# A helical minibinder on the face of an Ig-like domain

The surface this binder covered was a largely hydrophobic stretch of β-sheet, with leucine, valine and phenylalanine side chains bordered by loops. It belonged to an Ig-like domain-containing protein from Galliformes.

Target sequence: MAPCPRSDAMALQPPRITRLSTPAQPPQMGSNVSVSCEAESALPELTLLYWLGNGSFVEQLQPNVREGAVREETCGSLATLRRDLHFTPFSFQDLSTNFTCVALSPSGVDIRKLQWVPFGADPSNEGGGMG

Starting binder, 78 residues: PSYIEIIREVADIAPPEIKDYIESLAEVIEERMEEEDASDDERKVLAMLFLKLALKIAEKYDEKFAEFIREKLAEVDQ

Predicted starting complex, target first:
């Protein structure tokens, strides 16, 4: 059944951010960096996927930070929307900026904060309780 | 005019074909605006998010409504 059954409510499922993809390494000052936000939506044509920095739209910040175009991939009744955030180049000010990805539709909103890999962190040492 | 007044005005005049979508969006945004500790800056961004999504919807259905929303975006963005 390609589309999931619906109760005819306007999009039963609000958009949901499923993934924030960051580089596996801490970002290097002066290099070009890209990150991605992915969200699932039952109403992709009525869903906005945007990045904010310190609560402001990215285009109102420094010119080195820009949003990419939204890409859509459909799987059954849900679509995956992806939007990149580009740093050309990455600067120290970007480390102190609180970037958030926002997925918004008439059915709801989801917001996720971007987390960088910390300098000096060793990701292999985390999760000791999980094995 | 307040950000909520702008959102209500847009929803009130929305064309019938998309009015349910615009009103549902207005409810989502207004709920977030009424949360405790929302600053004026946070309310402005929420209003702009409403207007940006309403514009995306309107551009597919009614160019006059889309132009009205662009006007409201310019007013809020000032």
């Amino acid at each position: 059944m390609a589309p999931c059954p619906r109760s005819d409510a306007m999009a039963l499922q609000p958009p949901r951010i499923t993934r924030l993809s960051t580089p596996a390494q801490p970002p290097q000052m002066g290099s070009n960096v890209s990150v991605s936000c992915e969200a699932e939506s039952a109403l992709p044509e009525l869903t906005l996927l945007y990045w904010l920095g310190n609560g402001s739209f990215v285009e109102q910040l420094q010119p080195n930070v820009r949003e990419g175009a939204v890409r859509e991939e459909t799987c059954g009744s849900l679509a995956t929307l992806r939007r990149d955030l580009h740093f050309t180049p990455f600067s120290f000010q970007d480390l102190s900026t609180n970037f958030t990805c926002v997925a918004l539709s008439p059915s709801g909103v989801d917001i996720r904060k971007l987390q960088w890999v910390p300098f000096g962190a060793d990701p292999s040492n985390e999760g000791g309780g999980m094995g | 005019p307040s950000y909520i007044e702008i959102i209500r005005e847009v929803a009130d005049i929305a064309p019938p074909e998309i009015k349910d979508y615009i009103e549902s969006l207005a409810e989502v945004i207004e709920e977030r605006m009424e949360e405790e500790d929302a600053s004026d800056d946070e309310r402005k961004v929420l209003a702009m998010l409403f207007l940006k999504l309403a514009l995306k919807i309107a551009e597919k259905y009614d160019e006059k409504f889309a132009e009205f929303i662009r006007e409201k975006l310019a007013e809020v963005d000032q």

All structures and binding outcomes here were computed, not measured.

At the start, binder helix 2 lay across target Leu104, Pro106, Gly108 and Val109. Helix 3 ran from target Leu52 and Phe57 to the loop carrying Leu46 and Thr47. Each mutant was built on the current lead, initially this starting design, and compared with it.

## The central faces of helices 2 and 3

With L49N+K56N in place, the binder was predicted to fall far short of the current lead. Binder Leu49 had rested on target Phe57, and binder Lys56 had hydrogen-bonded to the backbone of target Thr47. Asparagine was plausibly too polar for the first job and too short for the second, but no reliable pose emerged to check this.

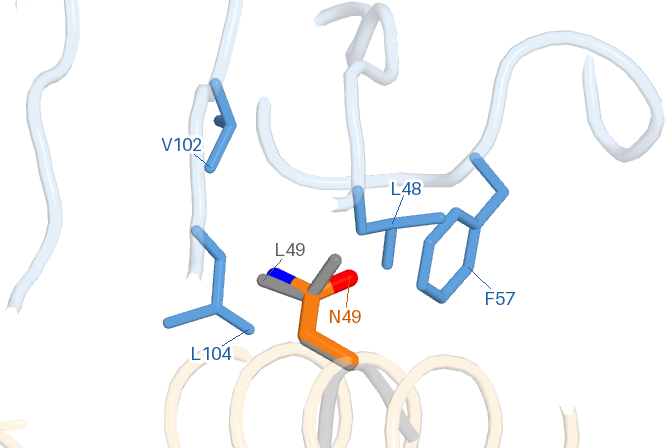
L49N overlaid on the earlier pose, with the old side chain gray, the new one orange, and target Leu48, Phe57, Val102 and Leu104 blue. In every panel, a dashed line is a polar contact in that particular model; a bond that most other predictions lack is treated as absent in the text.

When the binder took on I7V+Y21D+I69V+D77A, its modelled engagement was impaired. Binder Tyr21 had covered target Leu46 and Pro106, which the small, charged aspartate only grazed. The other positions made little or no contact, so the lost ring was the likeliest cause.

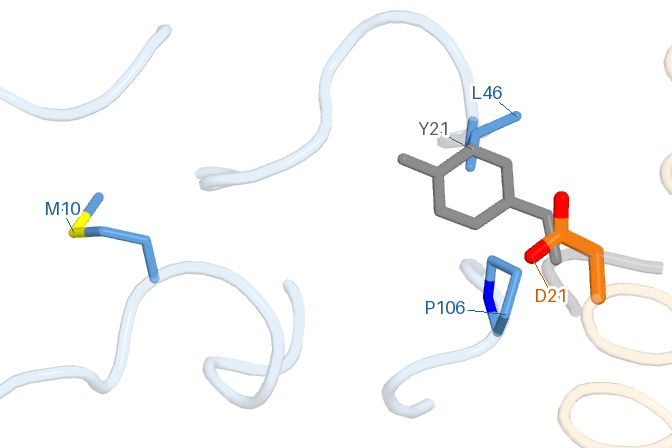
Y21D beside target Met10, Leu46 and Pro106.

Engineering in V28F+R32K+L53F+K60Q gave the target a far looser predicted partner, with no dependable placement. Binder Val28 had sat against target Gly108 and Val109, and binder Leu53 among target Leu46, Leu48, Leu104 and Ser105. Phenylalanines may have crowded these close contacts.

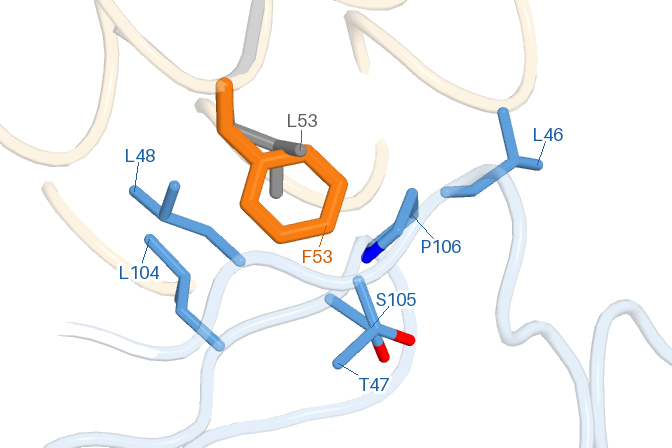
L53F overlaid on the earlier pose, among target Leu46, Leu48, Leu104 and Ser105.

Introducing S24F+L49F sharply decreased predicted affinity. Binder Ser24 had touched target Pro106, and binder Leu49 target Phe57. The new complex was uncertain, but either ring might have held the helices off the sheet.

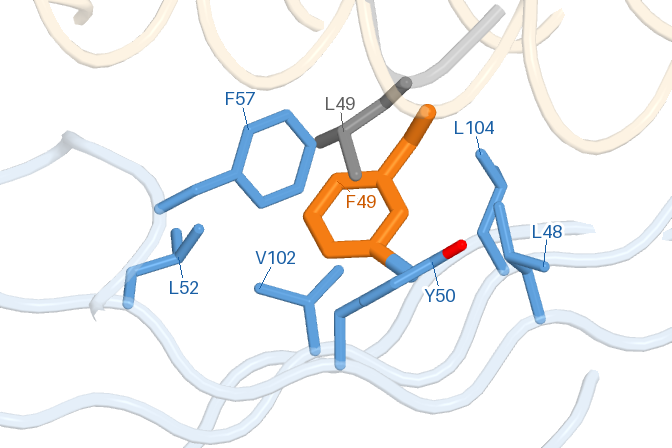
L49F near target Tyr50, Leu52, Phe57 and Leu104.

Carrying L25F+V28F+I29K+K56D, the binder badly underperformed the current lead in the prediction and found no convincing pose. Binder Leu25, Val28 and Ile29 had formed a hydrophobic ridge over the target from Leu104 to Val109. The swaps added bulk and charge there, while binder Asp56 could not replace lysine as a donor to the target backbone.

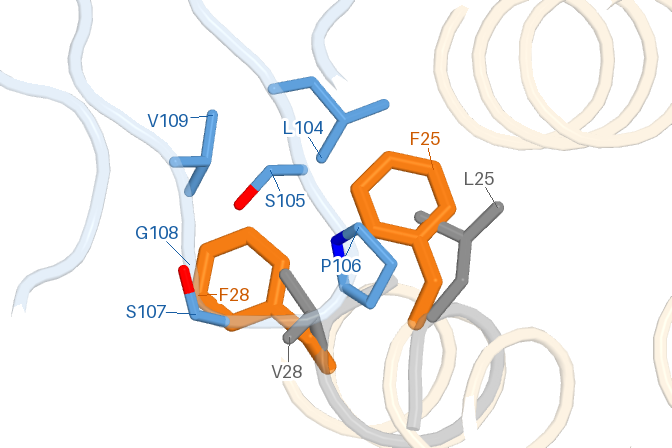
V28F and L25F overlaid on the earlier pose, along target Leu104 through Val109.

With D20V+L53W, engagement was expected to weaken. Binder position 20 stayed off the target. Binder Trp53 hydrogen-bonded to the backbone of target Leu46 and met target Leu48, Leu104 and Pro106, but binder Leu25 and Ile29 lost their contacts with Pro106 and Leu104, respectively. The indole seemed to fit at the expense of helix 2.

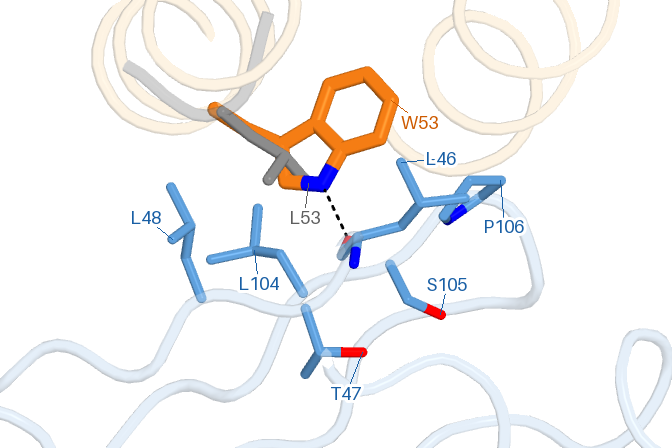
L53W among target Leu46, Leu48, Leu104 and Pro106.

D20S+L49F+L53I+K60R made the binder a much looser partner in the calculation. No trustworthy pose remained to explain it, although both central binder leucines had changed shape, one to a ring and one to a β-branched chain.

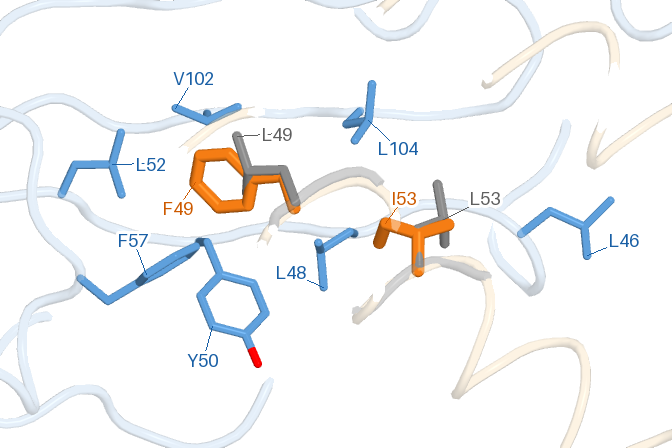
L49F and L53I overlaid on the earlier pose, facing target Leu46, Leu48, Phe57 and Leu104.

## The start of helix 3 and the end of helix 2

Introducing D41N+K44R increased predicted affinity, and this mutant became the current lead. Neither original residue had made steady contact. Now binder Asn41 hydrogen-bonded to target Ser56, while binder Arg44 brushed target Gln60. A neutral amide, able both to donate and to accept, may have suited this loop better than a carboxylate.

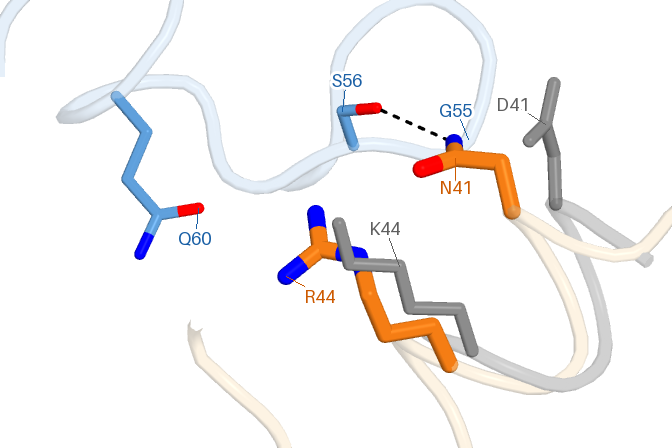
D41N and K44R near target Gly55, Ser56 and Gln60.

With V28I+R32E in place, the modelled binder roughly matched the current lead, which was retained. Binder Ile28 extended its reach to target Pro106 and Ser107, but binder Leu25 lost Pro106, perhaps an even trade. Binder position 32 leaned on target Val109 with either charge.

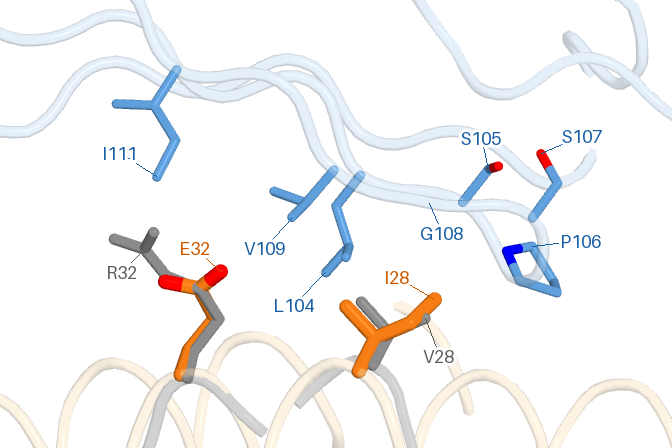
V28I and R32E along target Pro106, Ser107, Gly108 and Val109.

Taking on E5A+E31R+R32E+V45T enhanced computed engagement, and all four swaps were carried forward. Binder Thr45 kept valine's contacts with target Leu52 and Phe57 and added a hydrogen bond to the backbone of target Gly55. Threonine offers a hydroxyl on a valine-like frame, an attractive explanation since the other new residues made no steady contact. However, the pose also shifted, taking binder Tyr21 from target Leu46 to Leu12 and Ser107, so the credit remained uncertain.

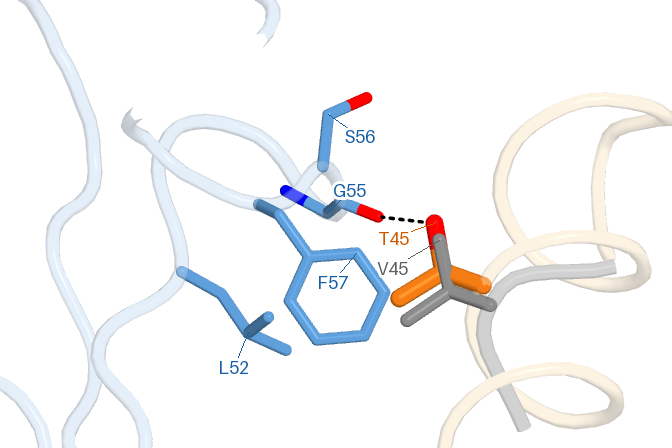
V45T beside target Leu52, Gly55, Ser56 and Phe57.

## Along helix 3 and around the rim

Once K60R+D77Q was engineered in, the target was predicted to find an essentially unchanged partner, and the swaps were not kept. Binder Lys60 had formed a salt bridge with target Glu45, whereas arginine lay against target Glu45 and Leu46, possibly compensating. Binder position 77 lost only a glancing contact.

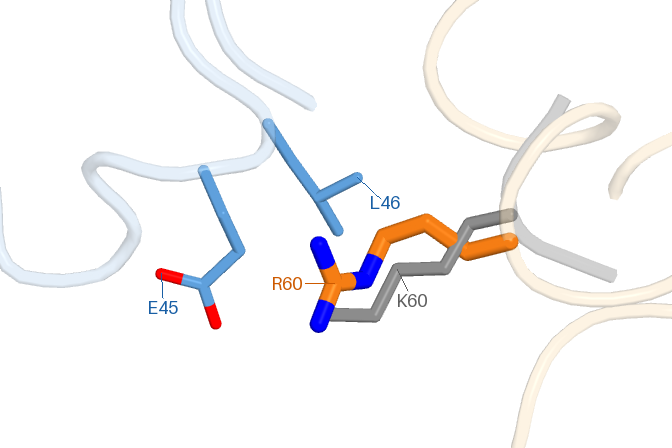
K60R beside target Glu45 and Leu46.

Introducing L53I+D77T greatly decreased computed affinity. Binder Leu53 had by now been lying on target Leu104, Ser105 and Pro106, but isoleucine reached only target Leu48. The pose moved, with binder Thr77 meeting target Glu59 and binder Thr45 leaving target Leu52. Branching near the backbone probably fitted position 53 poorly, though it was never tested alone.

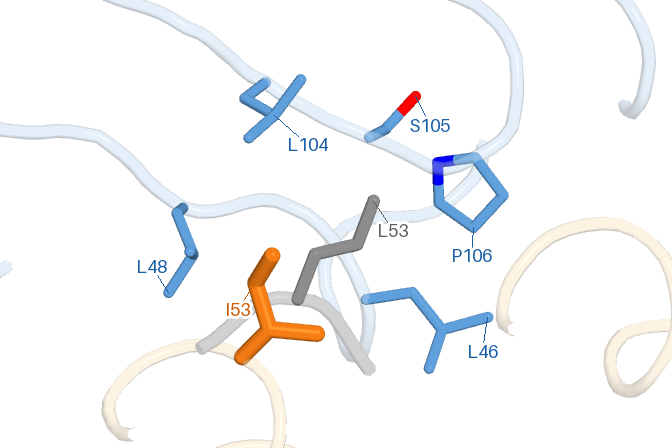
L53I among target Leu48, Leu104, Ser105 and Pro106.

With A5E+E35G+N41D+T45V, the binder was predicted to trail the current lead by a wide margin. Binder positions 5 and 35 made no steady contact, while the reversions at 41 and 45 removed the hydrogen bonds to target Ser56 and Gly55. This strengthened the case that those bonds mattered.

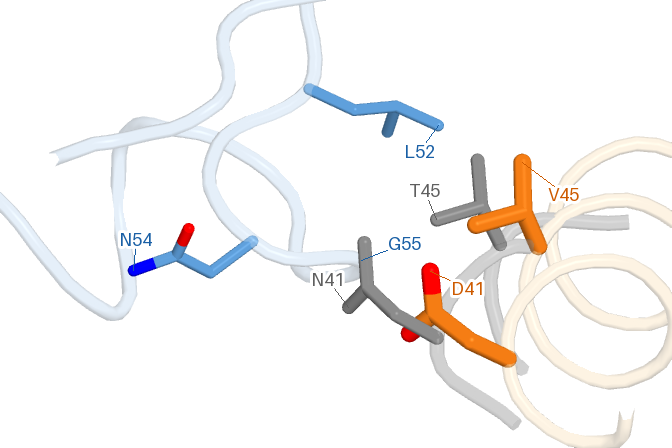
T45V and N41D near target Leu52, Asn54 and Gly55, with the old binder overlaid on the new pose.

When the binder took on S2N+F65Y, its expected engagement was preserved. Neither position engaged the target before or after, and the current lead stayed.

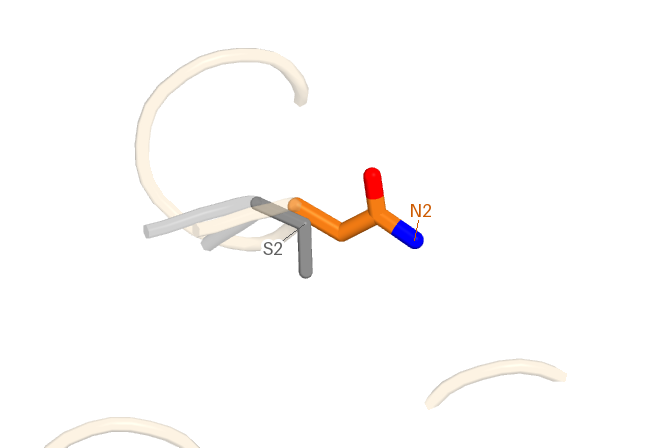
S2N, with no target residue near enough to draw.

Building in M48L+K52V produced a looser predicted partner. Binder position 48 still touched target Phe57, but binder Val52 met target Leu48 in place of Tyr50 and Phe57. Lysine's long aliphatic stem had presumably covered those rings in a way valine could not.

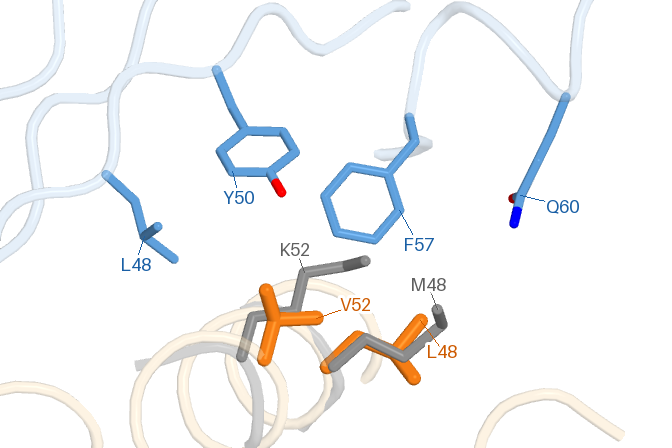
K52V and M48L near target Leu48, Tyr50 and Phe57.

## The target's Pro106 loop and flanking strands

Introducing E17R+I18V+I22L+L49M cut modelled affinity steeply. Binder Ile18 had contacted target Leu12 and Leu43, and binder Ile22 target Pro106, but their replacements held none of these. Binder Met49 kept target Phe57 while exchanging Tyr50 for Val102 and Leu104. Side-chain shape apparently mattered even where hydrophobicity was conserved.

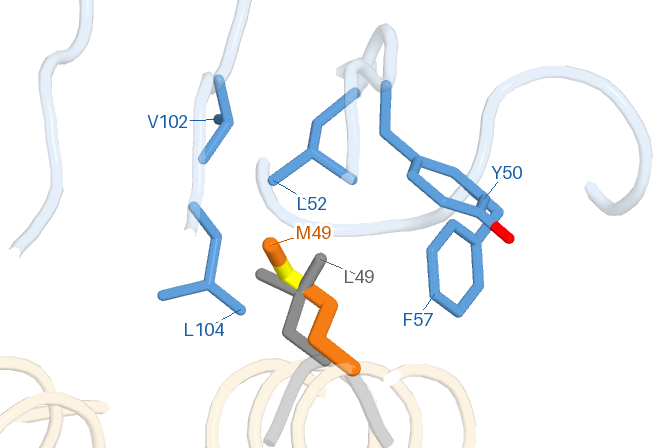
L49M among target Tyr50, Phe57, Val102 and Leu104.

With Y21F+I57Y in place, the binder fell far below the current lead in predicted binding. Lacking the hydroxyl, binder Phe21 lost the hydrogen bond to the backbone of target Leu12 and settled on target Leu46 and Pro106. Binder Tyr57 bonded to the backbone of target Glu45 and Leu46, yet binder Phe50, Lys52 and Leu53 each lost a contact. The larger residue may have unseated helix 3.

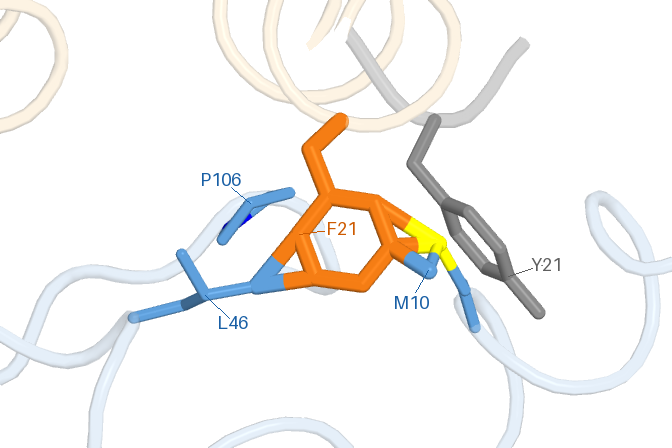
Y21F near target Met10, Leu46 and Pro106, with the old binder overlaid on the new pose.

Taking on L46W+I69V enhanced predicted engagement, making this mutant the current lead. Binder Leu46 had made no steady contact, whereas tryptophan reached target Val102, Val109 and Ile111. Covering that hydrophobic patch was the probable gain, since binder Val69 remained off the interface. Binder Tyr21 also returned from target Leu12 to target Leu46, suggesting that its backbone hydrogen bond was dispensable.

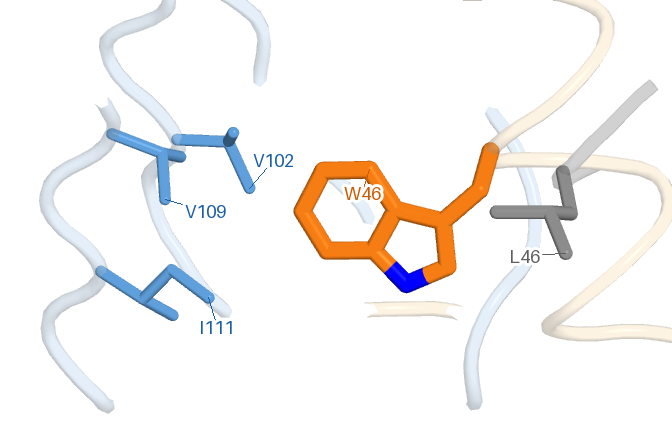
L46W against target Val102, Val109 and Ile111.

With V28I+R44K engineered in, the target had about as tight a computed partner as before, and neither swap was kept. Binder Ile28 covered target Gly108 and Val109 as valine had, and binder Lys44 gave up only a faint touch on target Gln60. That pointed to binder Asn41 as the more useful half of D41N+K44R.

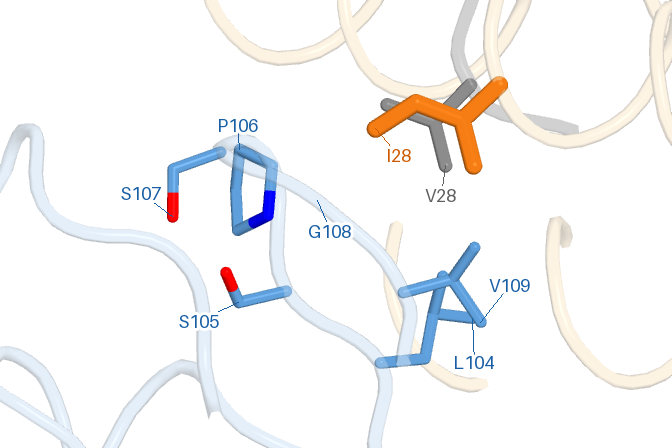
V28I beside target Pro106, Gly108 and Val109.

## The interface as a whole

The best design carried E5A+E31R+R32E+D41N+K44R+V45T+L46W+I69V. It was predicted to bind far better than the start, through a confidently modelled interface.

Final sequence: PSYIAIIREVADIAPPEIKDYIESLAEVIEREMEEEDASDNERRTWAMLFLKLALKIAEKYDEKFAEFVREKLAEVDQ

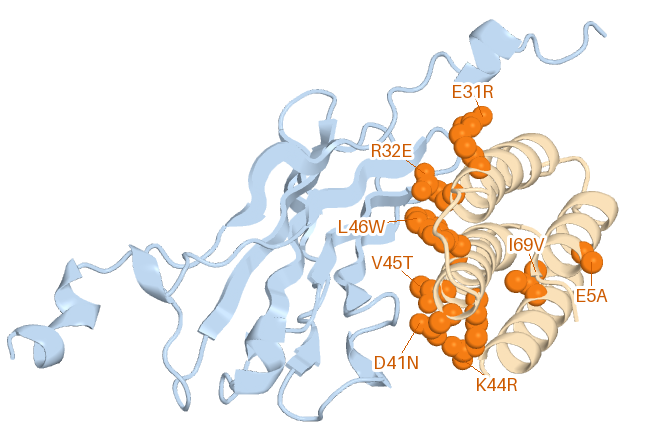
The final complex, with the target pale blue, the binder pale orange and side chains that differ from the start as orange spheres.

The predictions favored an aliphatic center, with binder Leu25, Ile29, Leu49 and Leu53 over the target surface around Leu48, Phe57, Leu104 and Pro106. Around it, they favored keeping binder Tyr21 and Ile57 against target Leu46, valine or isoleucine at binder position 28, and long lysines at 52 and 56 to reach the target's aromatic rings and backbone. The gains were associated with the edges: an amide at binder position 41 for target Ser56, a small hydroxyl-bearing side chain at 45 for target Gly55, and a large aromatic at 46 for target Val102, Val109 and Ile111.

They disfavored mutants that put aromatic bulk at binder positions 24, 25, 28, 49, 53 or 57, β-branching at 52 or 53, or polar residues in place of the hydrophobic contacts at 21, 29 and 49. These swaps came in groups, so the individual warnings remained inferences. Overall, the models favored leaving the packed center intact and extending the binder onto nearby uncovered surface.